Side-chain swaps in a minibinder against a lysidine-tRNA(Ile) synthetase domain protein

The target was a lysidine-tRNA(Ile) synthetase C-terminal domain-containing protein from Chloroflexota.

Target sequence: MPLPGEVAIPGTPWIARAELLTGALMEEVKTALRRADWPEVWRLLANSRYVVYVDAQGIDTCLQVRTRRPGDRIQPLGMTHEKKVQDILVDYHIARSEREFIPLFFSASHCIWLAGICLDERVRLTRNTEHVARLSIIPKAP

Starting binder sequence: SEDERFAEFIEEAIPYYEKIRKIIDEIDDEDLKRRLRDRIDDAMLYLMNLTIGEFEQFMKELEQ

Modelled complex:
């Protein structure tokens, strides 16, 4: 999946999408972050179950999106090391029927978003973020 | 909904941030003031970076 771009994820109800913030919107975001204007930051960049905003500086121009495989790992927010995706799903009590459909977003070889569950520490927004990507999952049309 | 609870959590946290920031702003030591501002700003942004799954896990821990 190119960045920007979208892809239907085989065997799931999801389309994955990635967008780059540009122009006036990106300037508003940088200003709000620099000023610590948190109401404005939240208005512009609110996360949800289906949407996350990430620092695009370290992200490849082509993302891989797929379902989990044995041994997949992600580094949760605030942690200094990676954890197995399986352990996160168990620890968060994610229903077995759900686990096989959850999209994982990869930049090169590392998972950056376990959709709706966990964001990778290495791509979290900081006050110094200058480039933002919006990652989302969208239901497939009937 | 989970999204509404998360939004409410963030919106409720902002007034507390503002109170803490006000206390920090009254510190005379400029280096200490700057370091504490950076810490509270980083904490606020960390909360905003949470995903729904991480937020829900955090809230379950509070209920224990």
């Amino acid at each position: 999946m190119p960045l920007p771009g979208e892809v239907a994820i085989p065997g799931t109800p999801w389309i994955a999408r990635a967008e780059l913030l540009t122009g006036a919107l990106m300037e508003e975001v940088k200003t709000a972050l620099r000023r610590a204007d948190w109401p404005e930051v939240w208005r512009l960049l609110a996360n949800s179950r289906y949407v996350v905003y990430v620092d695009a500086q370290g992200i490849d121009t082509c993302l891989q999106v797929r379902t989990r495989r044995p041994g997949d790992r992600i580094q949760p927010l605030g942690m200094t090391h990676e954890k197995k995706v399986q352990d996160i799903l168990v620890d968060y009590h994610i229903a077995r029927s759900e686990r096989e459909f959850i999209p994982l977003f990869f930049s090169a070889s590392h998972c950056i978003w376990l959709a709706g569950i966990c964001l990778d520490e290495r791509v979290r927004l900081t006050r110094n973020t200058e480039h933002v990507a919006r990652l989302s999952i969208i239901p497939k049309a009937p | 909904s989970e999204d509404e609870r998360f939004a409410e959590f963030i919106e409720e946290a902002i007034p507390y941030y503002e109170k803490i920031r006000k206390i920090i702003d009254e510190i005379d030591d400029e280096d200490l003031k700057r370091r504490l501002r950076d810490r509270i700003d980083d904490a606020m942004l960390y909360l905003m970076n949470l995903t729904i799954g991480e937020f829900e896990q955090f809230m379950k821990e509070l209920e224990q």

All structures were computed, and whether a change helped or hurt binding was likewise a prediction, untested by experiment.

The first variant combined N49Y and I52A and underperformed the starting binder in silico, which therefore remained the template, the best design so far. At the end of the binder's second helix, N49 had hydrogen-bonded to target N47 and the backbone of target L125. Tyrosine touched both residues without forming those bonds, while alanine at binder position 52 kept target R49 but lost S48. Either the lost bonds or the reduced packing could have been responsible.

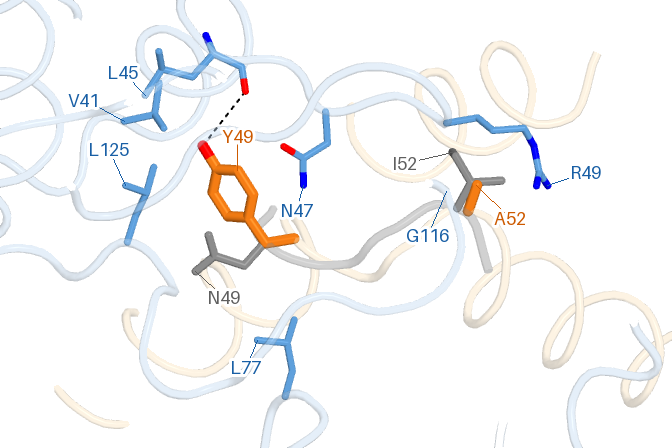
N49Y and I52A near target N47, R49 and L125, with old side chains in gray, new ones in orange and target residues in blue. In every panel, a dashed line is a polar contact in that particular model; the description keeps to bonds found in a majority of the models.

With M48I and E54Q, the binder outperformed the template in silico, and both swaps were carried forward. Isoleucine retained methionine's contacts with target W38, V41 and N47 but not W42. In the third helix, glutamine kept the backbone hydrogen bond to target I117 and stayed beside Y92 and C118, though it left L77. Removing a charge from these largely nonpolar surroundings may have helped, as may the less flexible isoleucine.

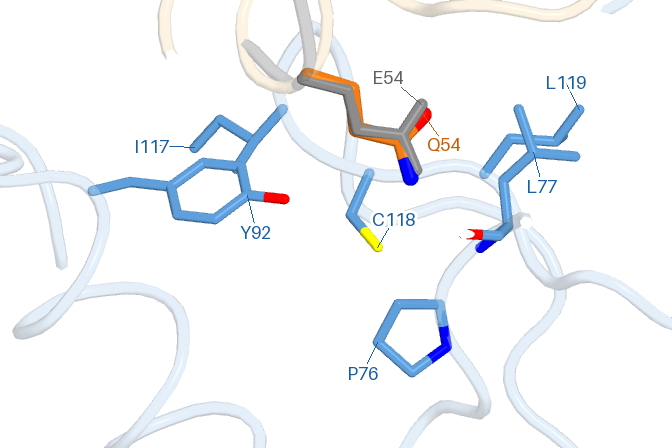
E54Q among target L77, Y92, I117 and C118.

T51S and I52V together outperformed that template in silico and were also retained. In the loop before the third helix, serine preserved the hydrogen bond to the backbone of target I117 and added one to W113, while giving up contact with L119. Valine still lay against target S48 and R49, and binder I48 now reached target W42. Slightly smaller side chains may have let this turn settle more closely.

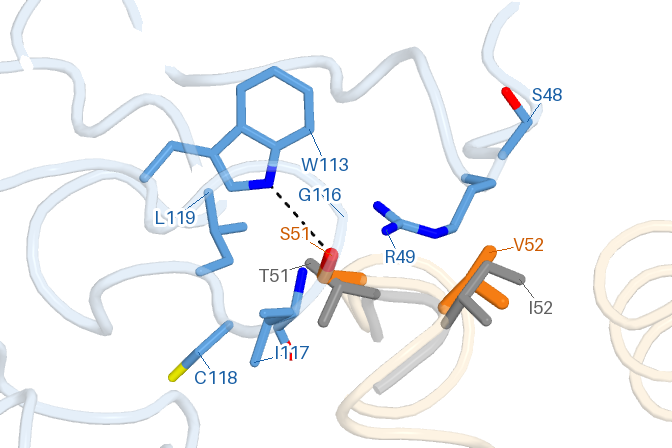
T51S and I52V beside target S48, R49, W113 and I117.

A variant bearing Y17H and L45K performed on a par with the template in silico and was not kept. Histidine in the first helix contacted target P39 instead of W38. In the second helix, leucine had rested against target W38, L125 and T126, whereas lysine kept only W38 and brought its charge near the like-charged R124. Binder D41 also lost its salt bridge to target R127. These unfavorable-looking changes did not explain the level result.

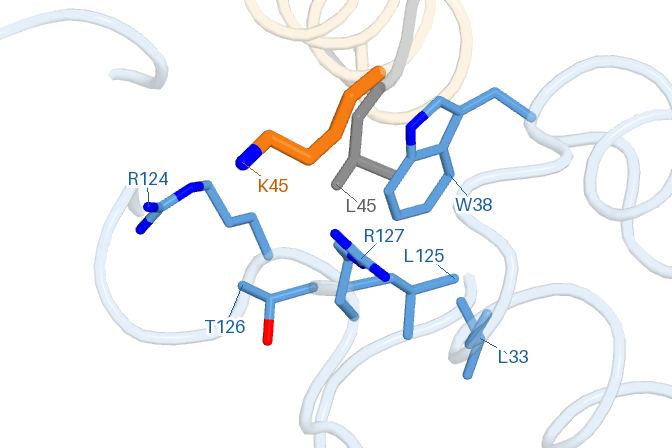
L45K among target W38, R124, L125 and T126.

Pairing E18P with L45M also made little difference in silico, and the template stood. Binder E18 had only grazed target P39, so there was little contact for proline to lose, although it usually disturbs a helix. Methionine kept target W38 and T126 but not L125, suggesting that a flexible hydrophobic chain could stand in for leucine.

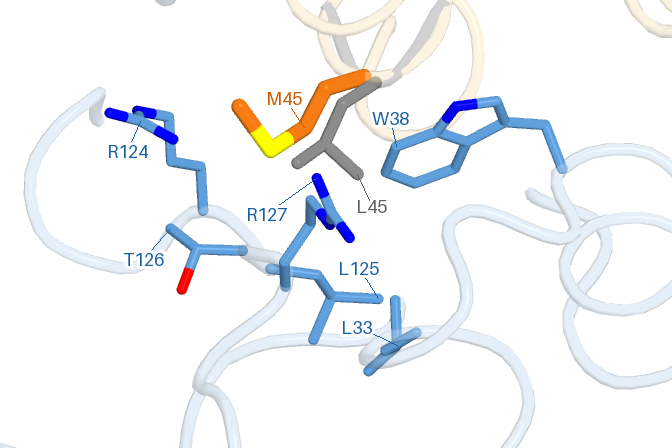
L45M beside target W38, L125 and T126.

The L45Y and L50A variant underperformed the template in silico by a wide margin. Tyrosine gained hydrogen bonds to target R124 and the backbone of L125, but binder D41 and Y17 lost their contacts with target W38. Alanine kept the loop's backbone bond to target N47 while losing leucine's contact with L77. The ring may have crowded the area around W38, or the shortened loop residue may have left L77 poorly covered.

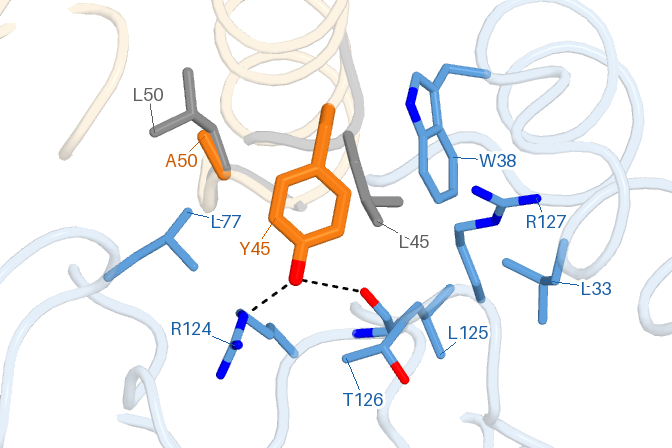
L45Y and L50A near target W38, L77, R124 and L125.

V52A with Q54M likewise underperformed heavily in silico. Alanine made no lasting contact where valine had met target S48 and R49. Methionine reached target L77 and kept the backbone bond to I117, but could not reproduce glutamine's hydrogen bond to the backbone of L119. Alanine at position 52 had now appeared in two weaker variants, which hinted that it was too small, though it was never tried alone.

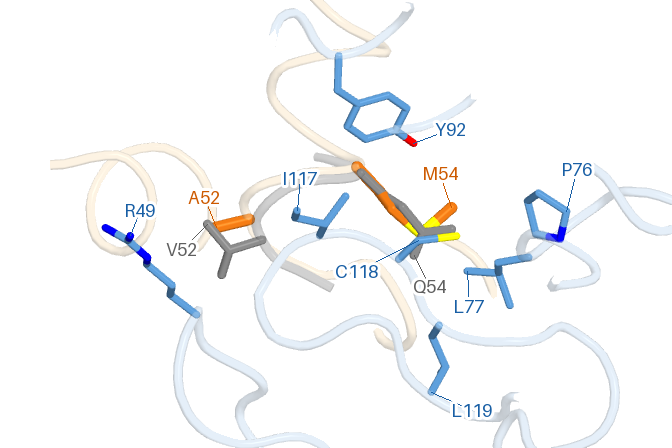
V52A and Q54M near target R49, L77, I117 and L119.

At the start of the first helix, E2F and D3S produced a variant that underperformed in silico. Phenylalanine, like the glutamate before it, only brushed target R49. Serine kept the hydrogen bond to the R49 backbone but lost contact with target S48. Removing two acidic residues near an arginine plausibly weakened the local attraction, despite a new salt bridge from binder E56 to R49.

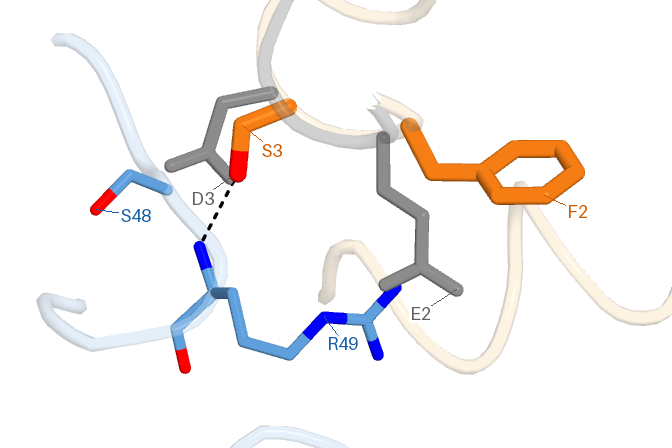
E2F and D3S beside target S48 and R49.

The combination of S51D and V52T matched the template in silico without displacing it. Aspartate kept serine's hydrogen bonds to target W113 and the I117 backbone and added one to the backbone of G116, but binder G53 lost its own bond to G116. Threonine, similar in shape to valine, held target S48 and let go of R49. The gains and losses may have roughly cancelled.

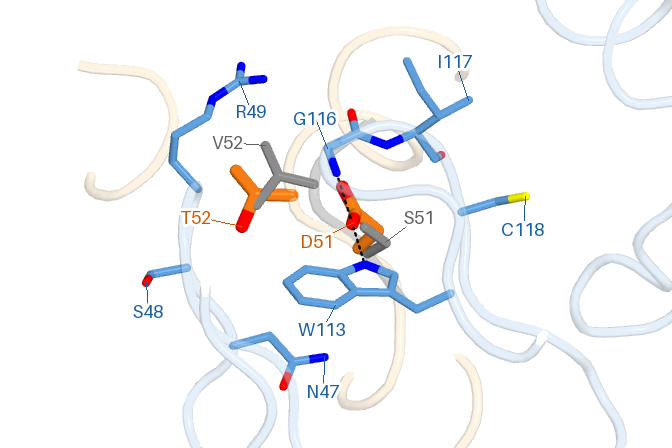
S51D and V52T near target S48, W113, G116 and I117.

Introducing A7M and Y46L led the binder to underperform in silico. Methionine made fuller contact with target W42 than alanine had, while leucine in the second helix reached target L77 but not G78, both of which tyrosine had covered. The loss of a flat ring over this target loop was a plausible cause, although a cost from the larger residue at position 7 could not be excluded.

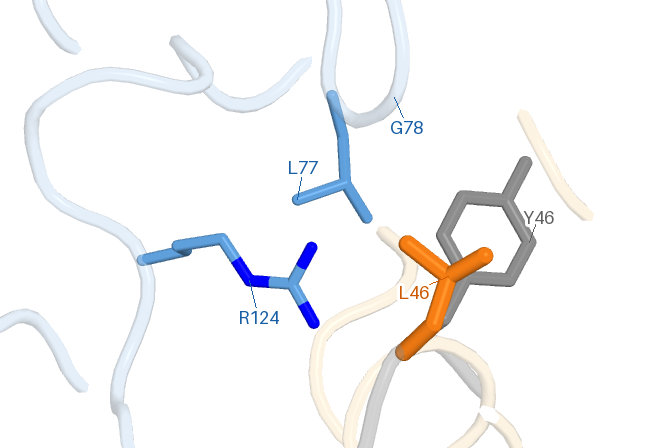
Y46L beside target L77 and G78.

A variant carrying E2Q, I14L and L45F underperformed the template severely in silico. Glutamine remained marginal to target R49, leucine added W42 to its contacts with W38 and P39, and phenylalanine extended to target L33 and R127. Binder S51 lost its hydrogen bond to target I117, but the generally richer contacts did not account for so large a decline. As with tyrosine earlier, a ring at position 45 may have been too bulky.

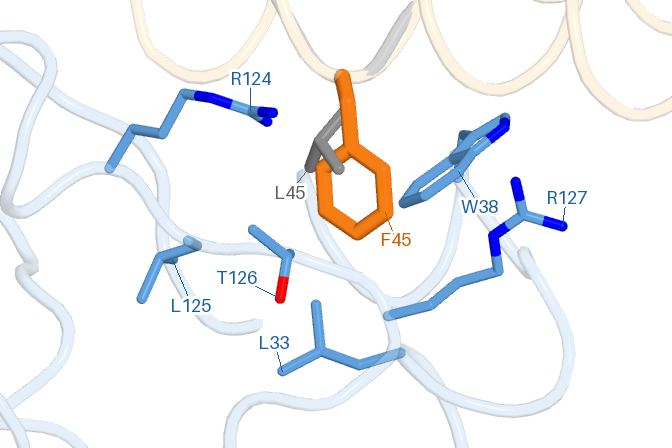
L45F among target L33, W38, L125 and R127.

The swaps E2P, M44I and Y46F outperformed the template in silico, and all three entered the new template. Proline, which suits the first turn of a helix, settled against target R49, and neighboring binder D3 gained a salt bridge to that arginine. Isoleucine kept methionine's contact with target W38, and phenylalanine covered L77 and G78 as tyrosine had, suggesting that the hydroxyl was dispensable. Binder E11 also gained a hydrogen bond to target W42, while D41 lost its salt bridge to R127. No single swap could be credited.

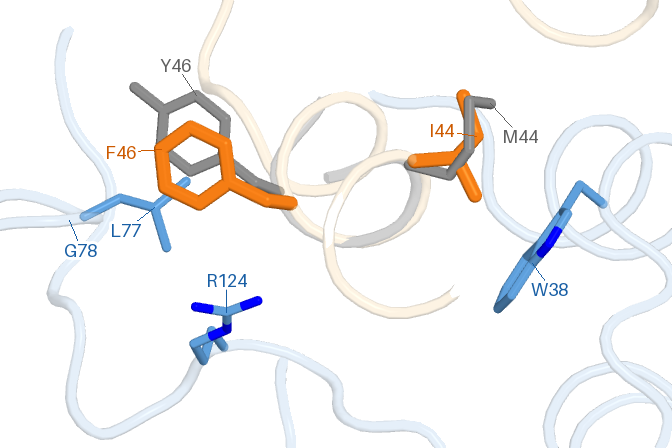
M44I and Y46F near target W38, L77 and G78.

E11N and K33R left performance essentially unchanged in silico and were not adopted. The shorter asparagine lost the hydrogen bond to target W42 and scarcely reached its ring, while binder position 33 stayed clear of the target with either basic residue. The E11 bond therefore appeared not to be essential.

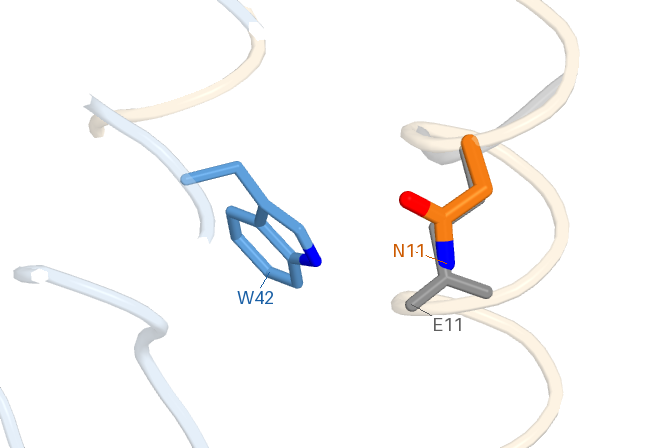
E11N beside target W42.

The variant with A7S and R21K was also level with the template in silico. Serine, like alanine, only skimmed target W42, and lysine traded arginine's faint contact with target A36 for an equally faint one with W38. Such conservative swaps at the rim probably changed too little to matter.

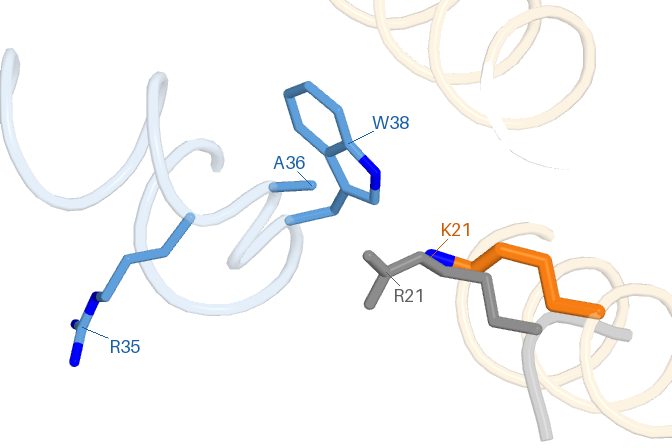
R21K near target A36 and W38.

R21M with I44V neither outperformed nor underperformed in silico, so the template was retained. Methionine had no persistent contact with the target, and valine still met target W38. A branched hydrophobic residue one carbon shorter seemed adequate at position 44.

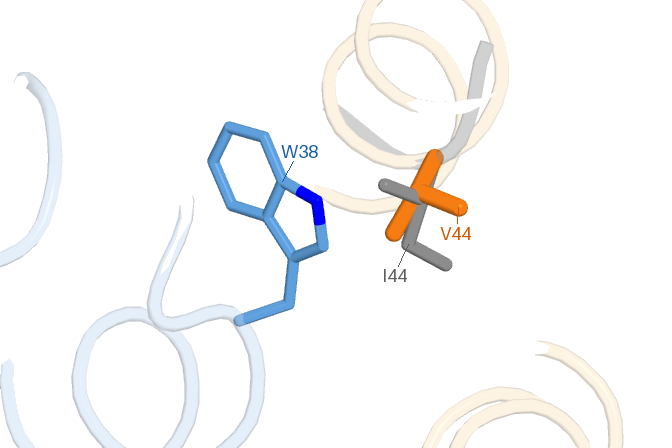
I44V against target W38.

Combining D3E, A7G and F46M gave a variant that strongly underperformed in silico. Glutamate kept the hydrogen bond to the backbone of target R49 but lost the salt bridge, and binder P2 also lost contact with that arginine. Glycine stayed marginal to target W42 and may have loosened the first helix. Methionine still touched target L77 and G78, so any cost at position 46 presumably lay in shape or flexibility.

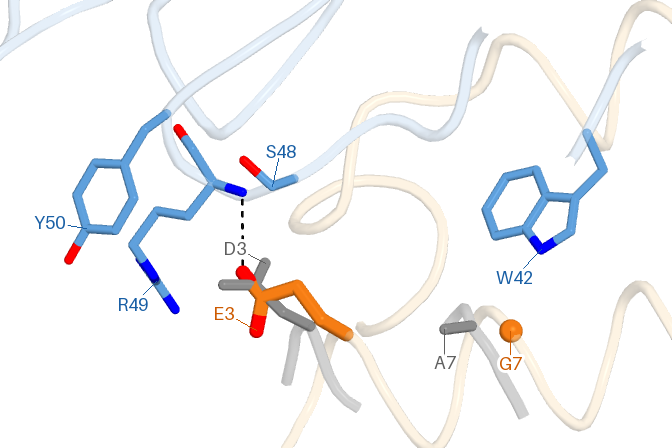
D3E and A7G near target W42, S48 and R49.

F46S, Q54I and Q57H together also underperformed by a large margin in silico. Serine hydrogen-bonded to target R124 but abandoned L77 and G78. Isoleucine touched target Y92 and lost glutamine's hydrogen bonds to the backbones of L77 and I117. Histidine lost the bond to the backbone of target D91 and only grazed Y92. The loss of both the aromatic cover and the third helix's polar anchors probably explained the decline.

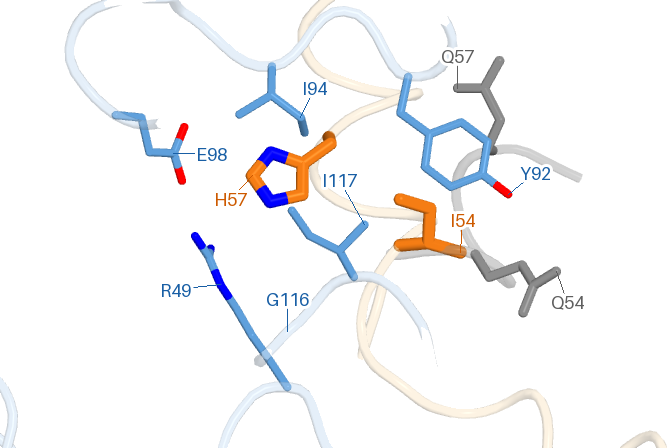
Q54I and Q57H near target Y92 and I117, with the old binder superimposed on the new pose.

When A7S was paired with R37I, the result was comparable to the template in silico, and neither swap was kept. Serine again sat at the edge of target W42, and binder position 37 made no lasting target contact before or after. This agreed with the earlier tolerance of serine at position 7.

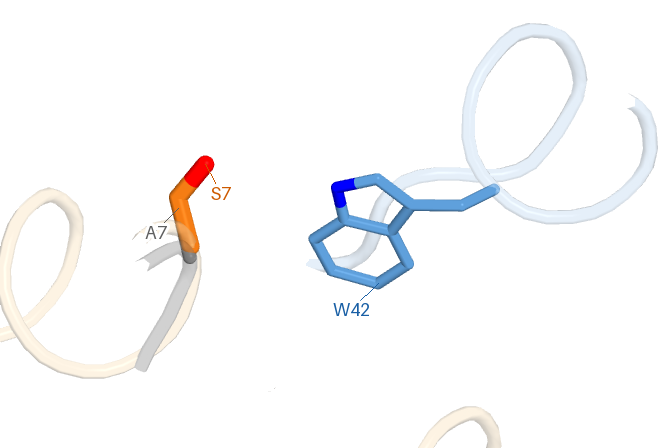
A7S beside target W42.

The P2Q and L45S variant underperformed in silico. Glutamine replaced proline's packing against target R49 with a hydrogen bond, and binder D3 lost its salt bridge there. Serine kept target W38 and hydrogen-bonded to R124, but lost leucine's contacts with L33, T126 and R127. The new polar bonds apparently did not make up for what was lost at the two sites.

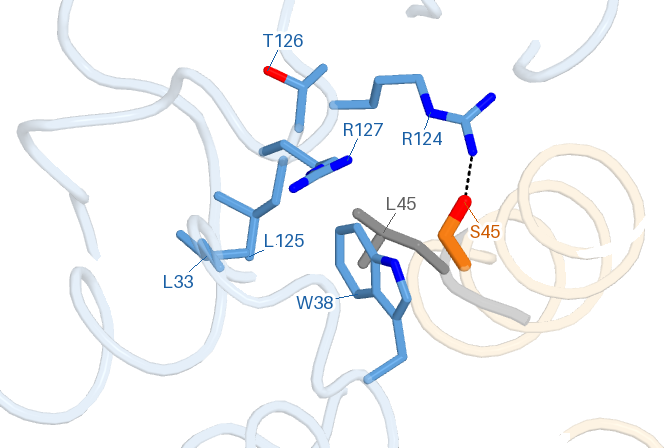
L45S among target L33, W38, R124 and R127.

The best design overall was thus the template carrying E2P, M44I, Y46F, M48I, T51S, I52V and E54Q. It far outperformed the starting binder in silico, and its interface was predicted with confidence.

Final binder sequence: SPDERFAEFIEEAIPYYEKIRKIIDEIDDEDLKRRLRDRIDDAILFLINLSVGQFEQFMKELEQ

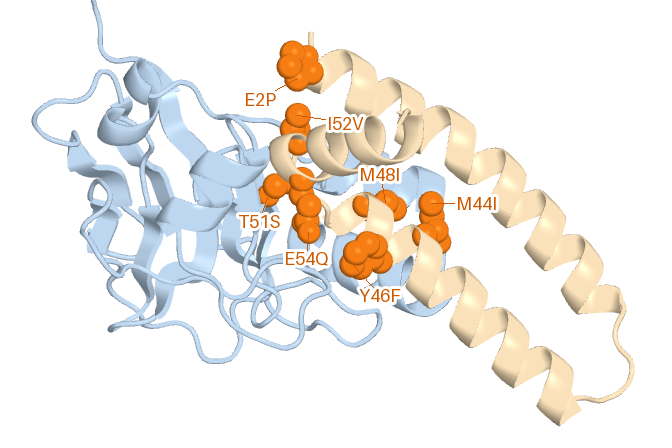
The final complex, with the target in pale blue, the binder in pale orange and side chains that differ from the start as orange spheres.

Because swaps were always made in groups, the preferences of individual positions remained inferences. The predictions favored hydrophobic cover for target W38 and W42, supplied by binder F6, I10, I14, I44, L45 and I48. Position 45 suited leucine and tolerated methionine or even lysine, whereas aromatic rings and serine appeared only in weaker variants. Position 46, by contrast, favored an aromatic ring over target L77 and G78, with binder L50 also covering L77.

Around the turn into the third helix, the predictions favored residues able to hydrogen-bond to the target backbone: asparagine at 49, a small polar residue at 51, and glutamine at 54 and 57. Position 52 suited a branched side chain such as valine or threonine against target S48. P2 and D3 served target R49, and binder D38 and D42 paired with target R127, while positions 11, 21, 33 and 37 tolerated the changes tried. The predictions argued against alanine at 52, hydrophobic replacements at 54, replacing the aspartate at 3, and trading well-fitted nonpolar packing for extra hydrogen bonds or bulk.